An arginine flanked by two antibody glutamates and a phenylalanine marks this site on the Taylorella ribonuclease P protein component. Every structure and effect on binding described here is a computational prediction, not a measurement.

Target: MLSNEESSFSKRVRLLNPSEFDQVFKKRMIKRGVFLTLHYSKNDFDYPRLGLVIAKKFFKKAVQRNAIKRILREEFRVRKLQLSSNDYVFRAHKALPPMTLTELKRITKTDVLDLFNRIERNDK

Starting antibody Fv: VH: QVQLQESGAELMKPGASVKLSCKTSGYTFPLRIEEWLKQRPGHGLEWVGEIIEAFSVPKYNEKFKGRATFTADTSSNMAYMQLSSLTTEDSAIYYCARESLDDWGFLGYWGQGTSVTVSS VL: DIVMTQSPSSLSVSAGEKVTLSCKSSQSLDPEEFPEHNLAWYQQKPGQAPKLLIYGGSDRASGVPDRFTGSGSGTDFTLTISSVQAEDLAVYYCQNYETDPYTFGAGTKLELK

Predicted structure:
Amino acid sequence: MLSNEESSFSKRVRLLNPSEFDQVFKKRMIKRGVFLTLHYSKNDFDYPRLGLVIAKKFFKKAVQRNAIKRILREEFRVRKLQLSSNDYVFRAHKALPPMTLTELKRITKTDVLDLFNRIERNDK
Amino acid sequence: QVQLQESGAELMKPGASVKLSCKTSGYTFPLRIEEWLKQRPGHGLEWVGEIIEAFSVPKYNEKFKGRATFTADTSSNMAYMQLSSLTTEDSAIYYCARESLDDWGFLGYWGQGTSVTVSS
Amino acid sequence: DIVMTQSPSSLSVSAGEKVTLSCKSSQSLDPEEFPEHNLAWYQQKPGQAPKLLIYGGSDRASGVPDRFTGSGSGTDFTLTISSVQAEDLAVYYCQNYETDPYTFGAGTKLELK
């Protein structure tokens, strides 16, 4: 039986190619959070897409990068029906001080929710 | 409008500790990052560190680690910096600052500064 | 730590003149993964807190007049004031915000005459 996560986050909603990322970055539409920057650009589809850039220079442990990515995908997935038809790229822009994985997850979720909320206010 | 209001001037003796405060108004909750900076005459500006206020997670410039302590009280919109083991080299103006909310800039909002004088 | 070197340390000019202030960093301020410049310029008038002038190397903060222009990339950055006015008398600082500690230059003091 396929998991809901796998069935909900298909390749169709992901940015995969460097050129797709570059198109979003070129628009220079951003919101800057605590450690994540949200880049966004209107796309030509009827649905939002997600790209992630969590550089190893900021988060050296794979468990950290994977925890951040899982939260980003989950928050995108649950908001997908409410999001505008944009390409959204989350990029880590700084390291955080040493902390527990639980603390990292909490900060990540707060940052993501704040960034999506600020986008929604601007779209109105 | 966002305003940062800092505590008043402090006259201190070497070896003492001082606690500076910064009150933020005009932000929506949750509070984000509070930055602290030091400015000595003739030495320019120095980053002391920052705190992620909602989670009380500080990060310090190594030059101040062990002497500086950042805290925050989100219920009163206050951030604090305590600096211990004061020397005359700690005589400076100390600023609190914050990133602009909806632009690319780094430090878009600044407090008025707190003068700390350390003399024997 | 990224060392920020500003030049000149002071500059005396006549009103209406064009001035160019230099800021050099010991390491690139351009993130590898994204085309931006993590450099800011601040203006500080006597008795006042610094005021954000330029961010991203070239973007003016809200309310900053057009005569202020930031340019440059990598390790070499420039602040240009196209026609200096009396209210521009200040010390100008550049700042790295690419990596902590977020270091500042020593400042350039701008004076008239």
């Amino acid at each position: 039986m396929l998991s809901n996560e796998e069935s909900s986050f298909s390749k169709r909603v992901r940015l995969l190619n460097p050129s797709e990322f570059d198109q979003v970055f070129k628009k220079r539409m951003i919101k800057r959070g605590v450690f994540l920057t949200l880049h966004y650009s209107k796309n030509d589809f009827d649905y939002p897409r997600l790209g992630l850039v969590i550089a190893k220079k900021f988060f050296k442990k794979a468990v950290q990068r994977n925890a951040i990515k899982r939260i980003l995908r989950e928050e995108f997935r649950v908001r997908k029906l409410q999001l505008s038809s944009n390409d959204y790229v989350f990029r880590a822009h700084k390291a955080l001080p040493p902390m527990t994985l639980t603390e990292l997850k909490r900060i990540t979720k707060t940052d993501v929710l704040d960034l999506f909320n600020r986008i929604e206010r601007n779209d109105k | 409008q966002v305003q940062l209001q800092e505590s008043g001037a402090e006259l201190m003796k070497p070896g003492a500790s001082v606690k500076l405060s910064c009150k933020t108004s005009g932000y929506t909750f949750p509070l984000r990052i509070e930055e602290w900076l030091k400015q000595r005459p003739g030495h320019g500006l120095e980053w002391v560190g920052e705190i992620i206020e909602a989670f009380s997670v500080p990060k310090y410039n190594e030059k101040f680690k062990g002497r500086a302590t950042f805290t925050a009280d989100t219920s009163s919109n206050m951030a604090y910096m305590q600096l211990s083991s004061l020397t005359t080299e700690d005589s400076a103006i100390y600023y609190c600052a914050r990133e602009s909310l909806d632009d690319w800039g780094f430090l878009g909002y600044w407090g008025q500064g707190t003068s700390v004088t350390v003399s024997s | 730590d990224i060392v920020m070197t500003q030049s000149p340390s002071s500059l005396s000019v006549s009103a209406g003149e064009k001035v160019t202030l230099s800021c050099k960093s010991s390491q690139s301020l351009d993130p590898e993964e994204f085309p931006e410049h993590n450099l800011a310029w601040y203006q500080q008038k006597p008795g006042q807190a610094p005021k954000l002038l330029i961010y991203g190397g070239s973007d003016r903060a809200s309310g900053v007049p057009d005569r202020f222009t930031g340019s440059g990339s990598g390790t070499d950055f420039t602040l240009t004031i196209s026609s200096v006015q009396a209210e521009d008398l200040a010390v100008y600082y550049c700042q790295n915000y690419e990596t902590d500690p977020y270091t500042f230059g020593a400042g350039t003091k701008l004076e008239l005459k």

Numbering is sequential along each chain. HC and LC mark the binder's heavy and light chains, and unprefixed residues are the target's. The arginine, Arg91, lies on a strand facing LC CDR1, while HC CDR2 meets Val34, Lys94, Pro97 and the helix bearing Ile107.

## Variant 1

HC p.Ile33Val shortens a CDR1 side chain resting on Val34. HC p.Lys59Leu replaces a CDR2 lysine that touches Pro97, hydrogen-bonds to the Ala95 backbone and lies near like-charged Lys94. The predicted verdict is greatly reduced binding. No reliable pose emerges, but the lysine's contacts may outweigh its repulsion.

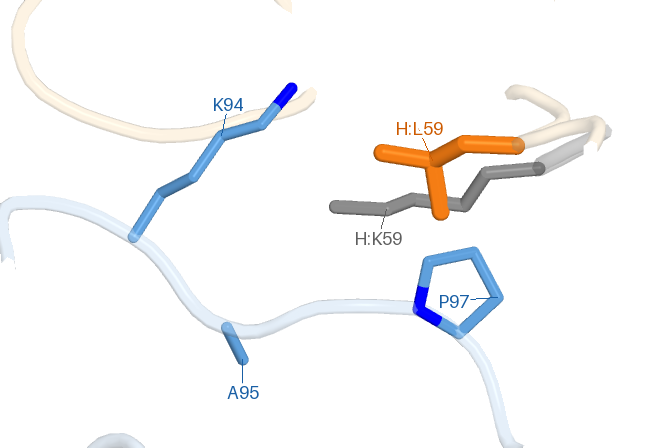
HC p.Lys59Leu (old side chain gray, new orange) is shown with target Lys94, Ala95 and Pro97 (blue). Throughout, dashed lines are the polar contacts of just the one model drawn; the discussion ignores those that don't recur across predictions.

## Variant 2

LC p.Glu36Trp (CDR1) and LC p.Asp59Pro (CDR2) remove salt bridges to Arg91 and Arg28, respectively. Placed in the running best, they leave predicted binding about where it was and are not kept. Both new residues only graze those arginines, and LC Glu33 also loses its Arg91 bridge, suggesting these charge pairs are dispensable.

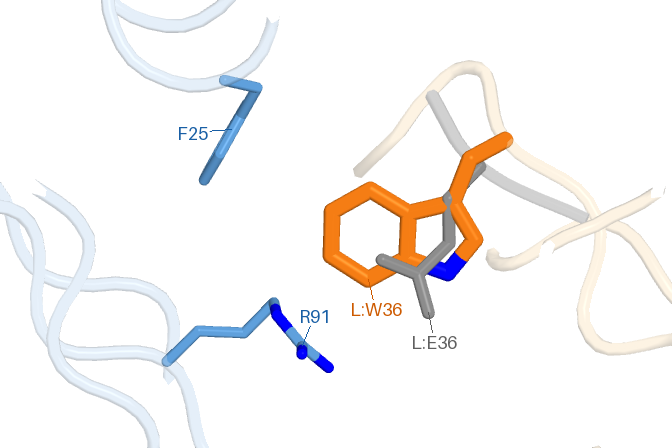
LC p.Glu36Trp is shown with Phe25 and Arg91, the old binder overlaid on the new pose.

## Variant 3

In CDR3, HC p.Asp102Tyr replaces an aspartate without steady contacts, and HC p.Trp104Gln a ring lying against Arg28 and Ile30. For predicted binding, the pair is very harmful. The binder cannot be placed reliably, so contacts offer no explanation.

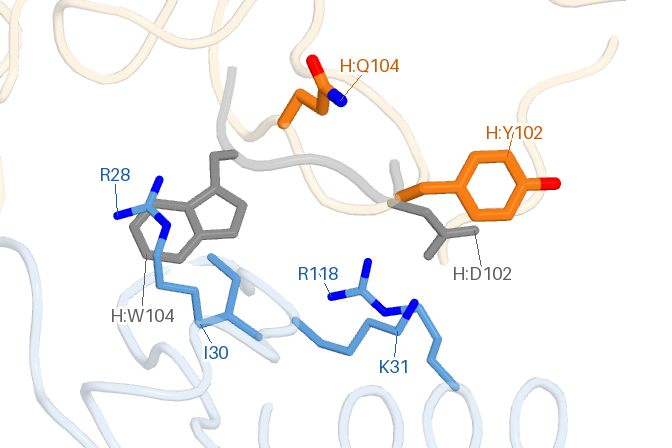
HC p.Trp104Gln and p.Asp102Tyr are overlaid on the earlier pose, with Arg28, Ile30, Lys31 and Arg118.

## Variant 4

HC p.Ser100Pro replaces a CDR3 serine lacking steady contacts, and HC p.Trp104Pro removes the ring from Arg28 and Ile30. Incorporating both is expected to boost affinity, giving a new running best. Neither proline steadily touches the target here, so loop stiffening may be responsible.

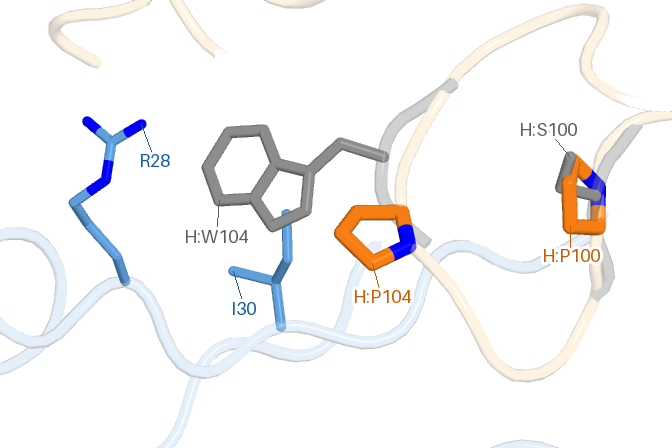
HC p.Trp104Pro and p.Ser100Pro are shown with Arg28 and Ile30.

## Variant 5

HC p.Phe29Ser (CDR1) removes a ring touching Arg121, and LC p.Glu98Tyr (CDR3) a salt bridge to Lys57. Introducing them increases predicted affinity, and both are kept. The serine brushes Asp114, HC Pro30 settles against it, and the tyrosine hydrogen-bonds to Lys57. Either local adjustment could explain the gain.

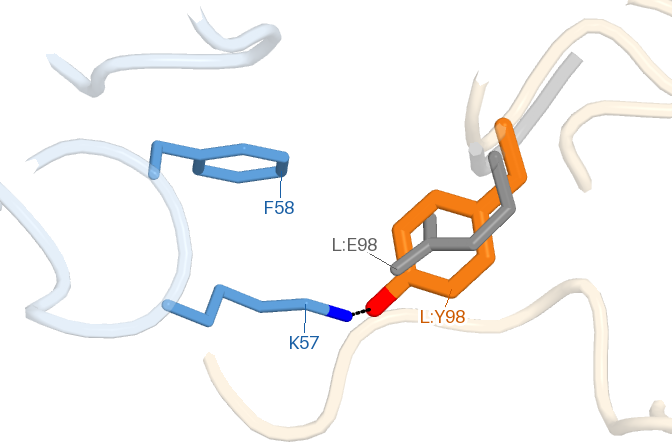
LC p.Glu98Tyr is shown with Lys57 and Phe58.

## Variant 6

HC p.Asp103Tyr alters a CDR3 residue without steady contacts, and LC p.Glu33Leu a CDR1 glutamate lying against Val53 and Arg91. The computed verdict is reduced binding. The tyrosine reaches Ile30 and the leucine Phe25, while HC Glu99 loses its salt bridge to Arg32. The new hydrophobic contacts apparently fail to compensate.

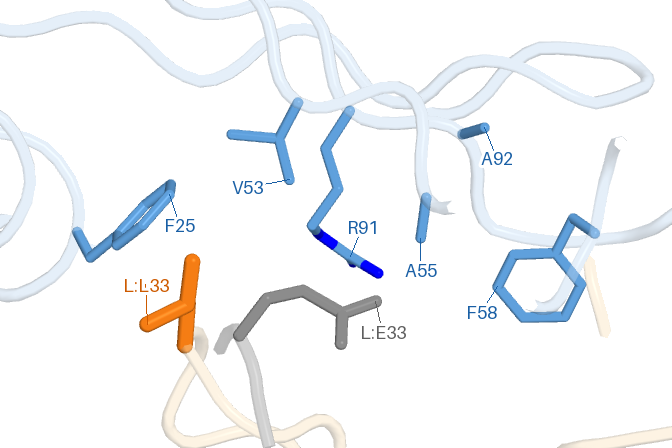
LC p.Glu33Leu is shown with Phe25, Val53 and Arg91.

## Variant 7

HC p.Pro58Thr replaces a CDR2 proline grazing Pro97, and HC p.Phe106Asn a CDR3 ring with no steady target partner. In the running best, they shift predicted binding unfavorably. Contacts are unchanged, so the cost may lie in loop shape or internal packing.

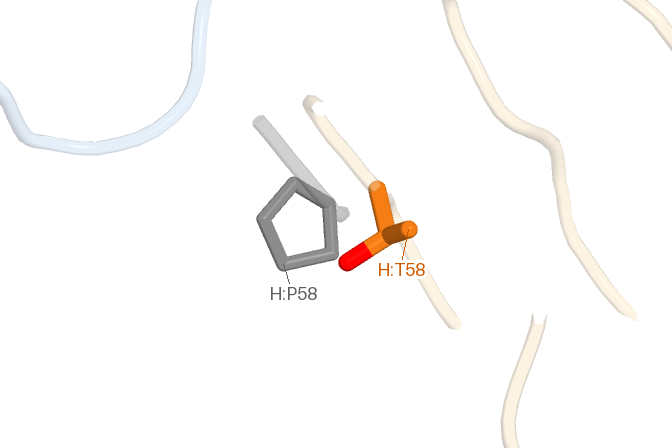
HC p.Pro58Thr is shown with no target residue close enough to draw.

## Variant 8

HC p.Pro30Leu and LC p.Asn38Asp alter CDR1 residues that respectively rest on Asp114 and skim Arg32. For modelled binding, the pair is essentially inconsequential and is not kept. The leucine has no steady contact, and the aspartate grazes Lys57. New hydrogen bonds, including HC Ser29 to Asp114, may offset the lost bridge from LC Glu36 to Arg91.

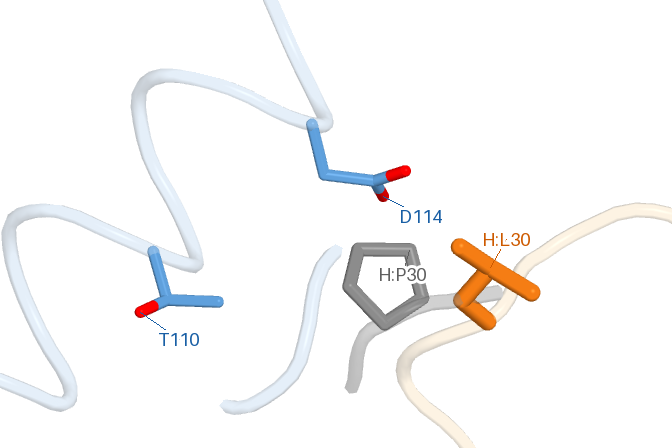
HC p.Pro30Leu is shown with Thr110 and Asp114.

## Variant 9

LC p.Glu33Tyr replaces the glutamate against Val53 and Arg91, and LC p.Tyr97Trp enlarges a CDR3 ring brushing Arg32. Incorporating them is predicted to reduce affinity. The tryptophan gains nothing, and the new tyrosine keeps Val53 but loses Arg91, which may prefer an acidic neighbor.

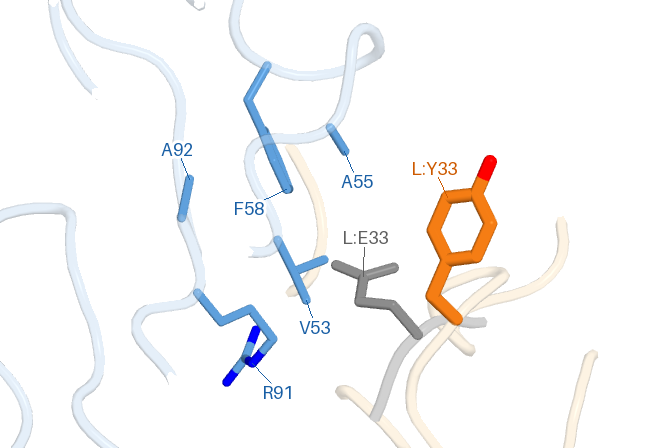
LC p.Glu33Tyr is shown with Val53, Phe58 and Arg91.

## Variant 10

LC p.Phe34Pro replaces a CDR1 ring nestled among Phe25, Ile30, His39 and Arg91, while LC p.Tyr98Phe removes the hydroxyl from a residue hydrogen-bonded to Lys57. Introducing both sharply decreases predicted affinity. The proline retains all but Ile30, and the phenylalanine hardly reaches Lys57. The missing hydrogen bond or a constrained backbone could be responsible.

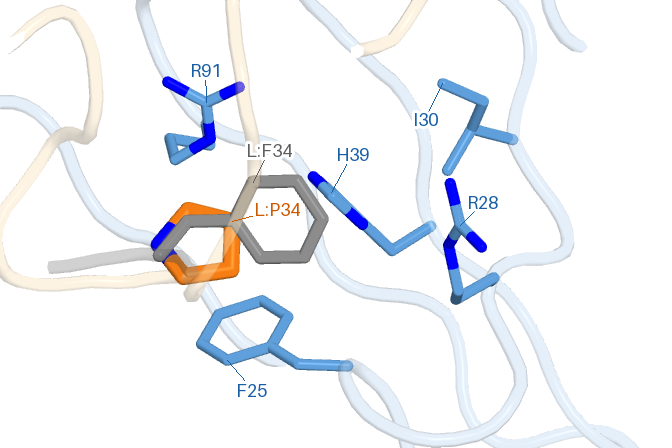
LC p.Phe34Pro is shown with Phe25, Ile30, His39 and Arg91.

## Variant 11

HC p.Val57Leu lengthens a CDR2 side chain on Pro97, and LC p.Phe34Leu replaces the ring among Phe25, Ile30, His39 and Arg91. The predicted verdict is improved binding, and both join the running best. HC Leu57 skims Met99 and Ile107, while LC Leu34 keeps Phe25 and Arg91. These sparser contacts do not explain the gain.

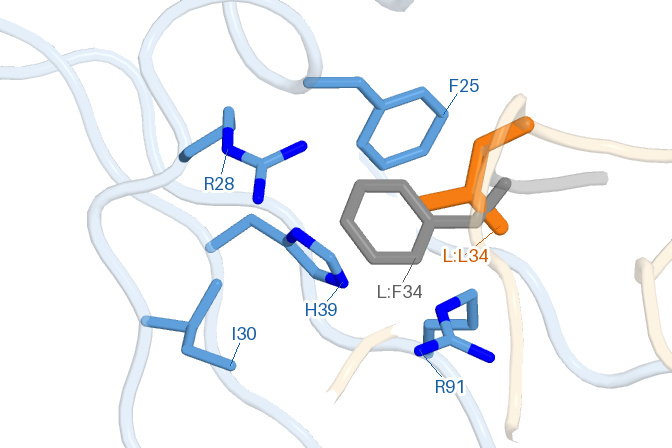
LC p.Phe34Leu is shown with Phe25, Ile30, His39 and Arg91.

## Variant 12

HC p.Ser29Asn alters the serine grazing Asp114, and HC p.Asp102Ser an aspartate now brushing Lys31 and Asn122. Placed in the running best, they shift computed binding very unfavorably. The asparagine still grazes Asp114, the new serine has no steady partner, and LC Glu33 and LC Tyr98 lose contacts. Removing negative charge beside a basic surface may be costly.

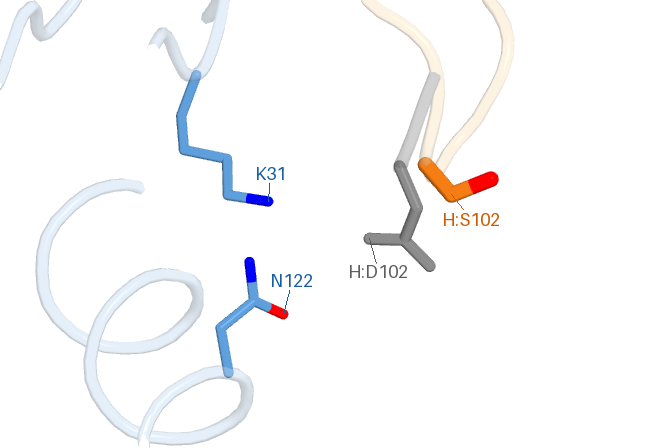
HC p.Asp102Ser is shown with Lys31 and Asn122.

## Variant 13

HC p.Asp102Asn neutralizes the aspartate near Lys31 and Asn122, and HC p.Asp103Tyr its neighbor, which lacks steady contacts. For predicted binding, this is very harmful. The asparagine hydrogen-bonds to Arg118 and the tyrosine meets Ile30, but HC Glu99 loses its Arg32 bridge. Loop charge seemingly matters more than the added contacts.

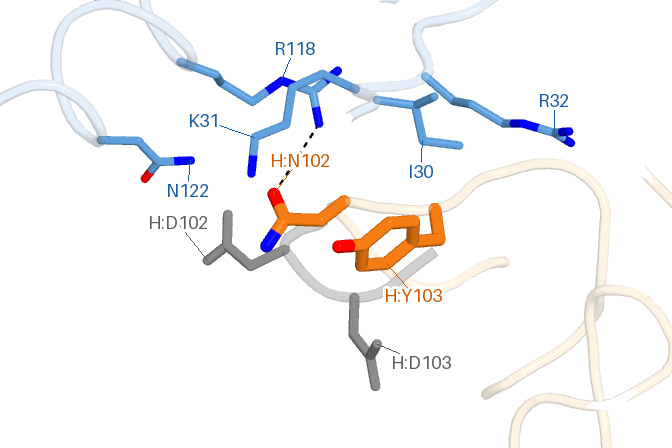
HC p.Asp102Asn and p.Asp103Tyr are shown with Ile30, Lys31, Arg32 and Arg118.

## Variant 14

HC p.Pro58Ala replaces the proline skimming Pro97, and HC p.Leu107Phe a CDR3 leucine without steady target contacts. Incorporating them is expected to reduce affinity greatly. Neither gains a partner, although HC Asp102 bridges to Lys31 and LC Tyr98 loses its packing against Lys57. Altered loop support is a possible cause.

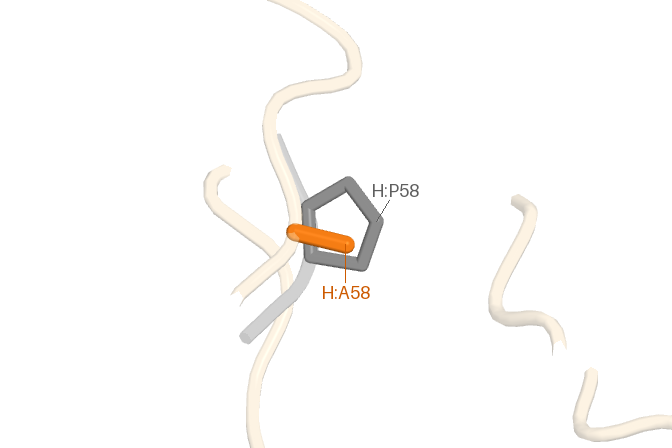
HC p.Pro58Ala is shown with no target residue in drawing range.

## Variant 15

HC p.Pro30Lys replaces a proline now without steady contacts. LC p.Glu33Leu removes the glutamate that touches Val53 and, in this running best, salt-bridges Arg91. Introducing both decreases modelled affinity. The lysine finds no partner, and the leucine merely brushes Phe25. Both make the binder more positive, which probably suits this basic site poorly.

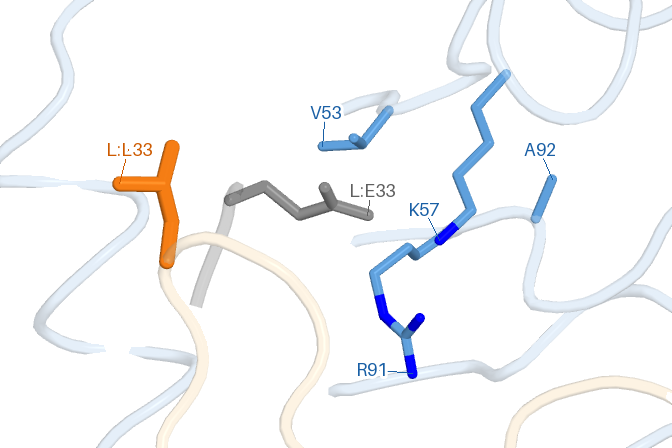
LC p.Glu33Leu is shown with Val53, Lys57 and Arg91.

## Variant 16

HC p.Asp103Tyr and LC p.Glu33Leu recur in the newer running best, replacing the unengaged aspartate and the glutamate on Val53 and Arg91. The predicted verdict is greatly reduced binding. The pose shifts, leaving the tyrosine without steady contact and the leucine grazing Asp22 and Phe25. The acids may help orient the binder.

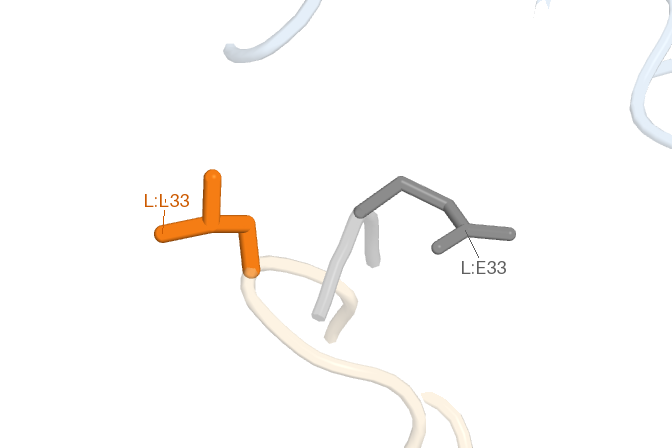
LC p.Glu33Leu is shown with the old binder overlaid on the new pose and no target residue nearby.

## What the predictions favor

Variant 11 is the overall best, with far better predicted binding than the start and a moderately confident interface. It carries HC p.Phe29Ser, p.Val57Leu, p.Ser100Pro and p.Trp104Pro, with LC p.Phe34Leu and p.Glu98Tyr.

Final design: VH: QVQLQESGAELMKPGASVKLSCKTSGYTSPLRIEEWLKQRPGHGLEWVGEIIEAFSLPKYNEKFKGRATFTADTSSNMAYMQLSSLTTEDSAIYYCAREPLDDPGFLGYWGQGTSVTVSS VL: DIVMTQSPSSLSVSAGEKVTLSCKSSQSLDPEELPEHNLAWYQQKPGQAPKLLIYGGSDRASGVPDRFTGSGSGTDFTLTISSVQAEDLAVYYCQNYYTDPYTFGAGTKLELK

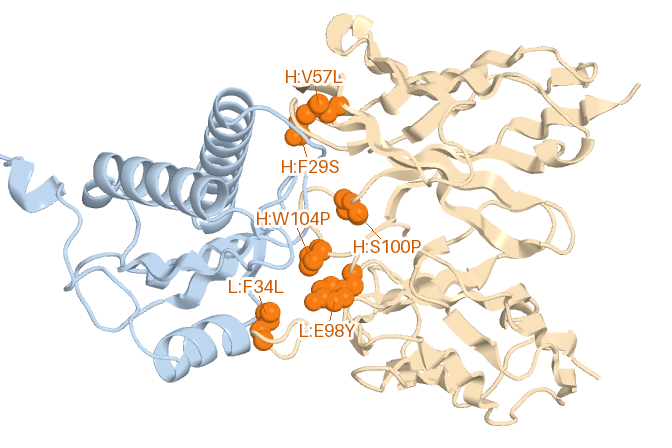
The final complex shows the target in pale blue, the binder in pale orange and the replaced side chains as orange spheres.

The predictions favor an acidic binder with well-placed hydrophobic side chains. The light chain supplies LC Glu33 against Val53 and Arg91, aliphatic LC Leu34 against Phe25 and Arg91, and polar aromatic LC Tyr98 against Lys57. In the heavy chain, HC Glu50 and HC Glu99 pair with Lys94 and Arg32, HC Ile52 covers Val34, and HC Phe55 lies on Arg106, Ile107 and Thr110, although these positions are never varied. HC CDR3 fares best with prolines at 100 and 104 and aspartates at 102 and 103.

Because replacements come in pairs, individual contributions remain inferences. Still, the predictions consistently disfavor variants that neutralize LC Glu33, HC Asp102 or HC Asp103, even when new contacts form, and those that replace HC Pro58 together with a hydrophobic residue late in HC CDR3.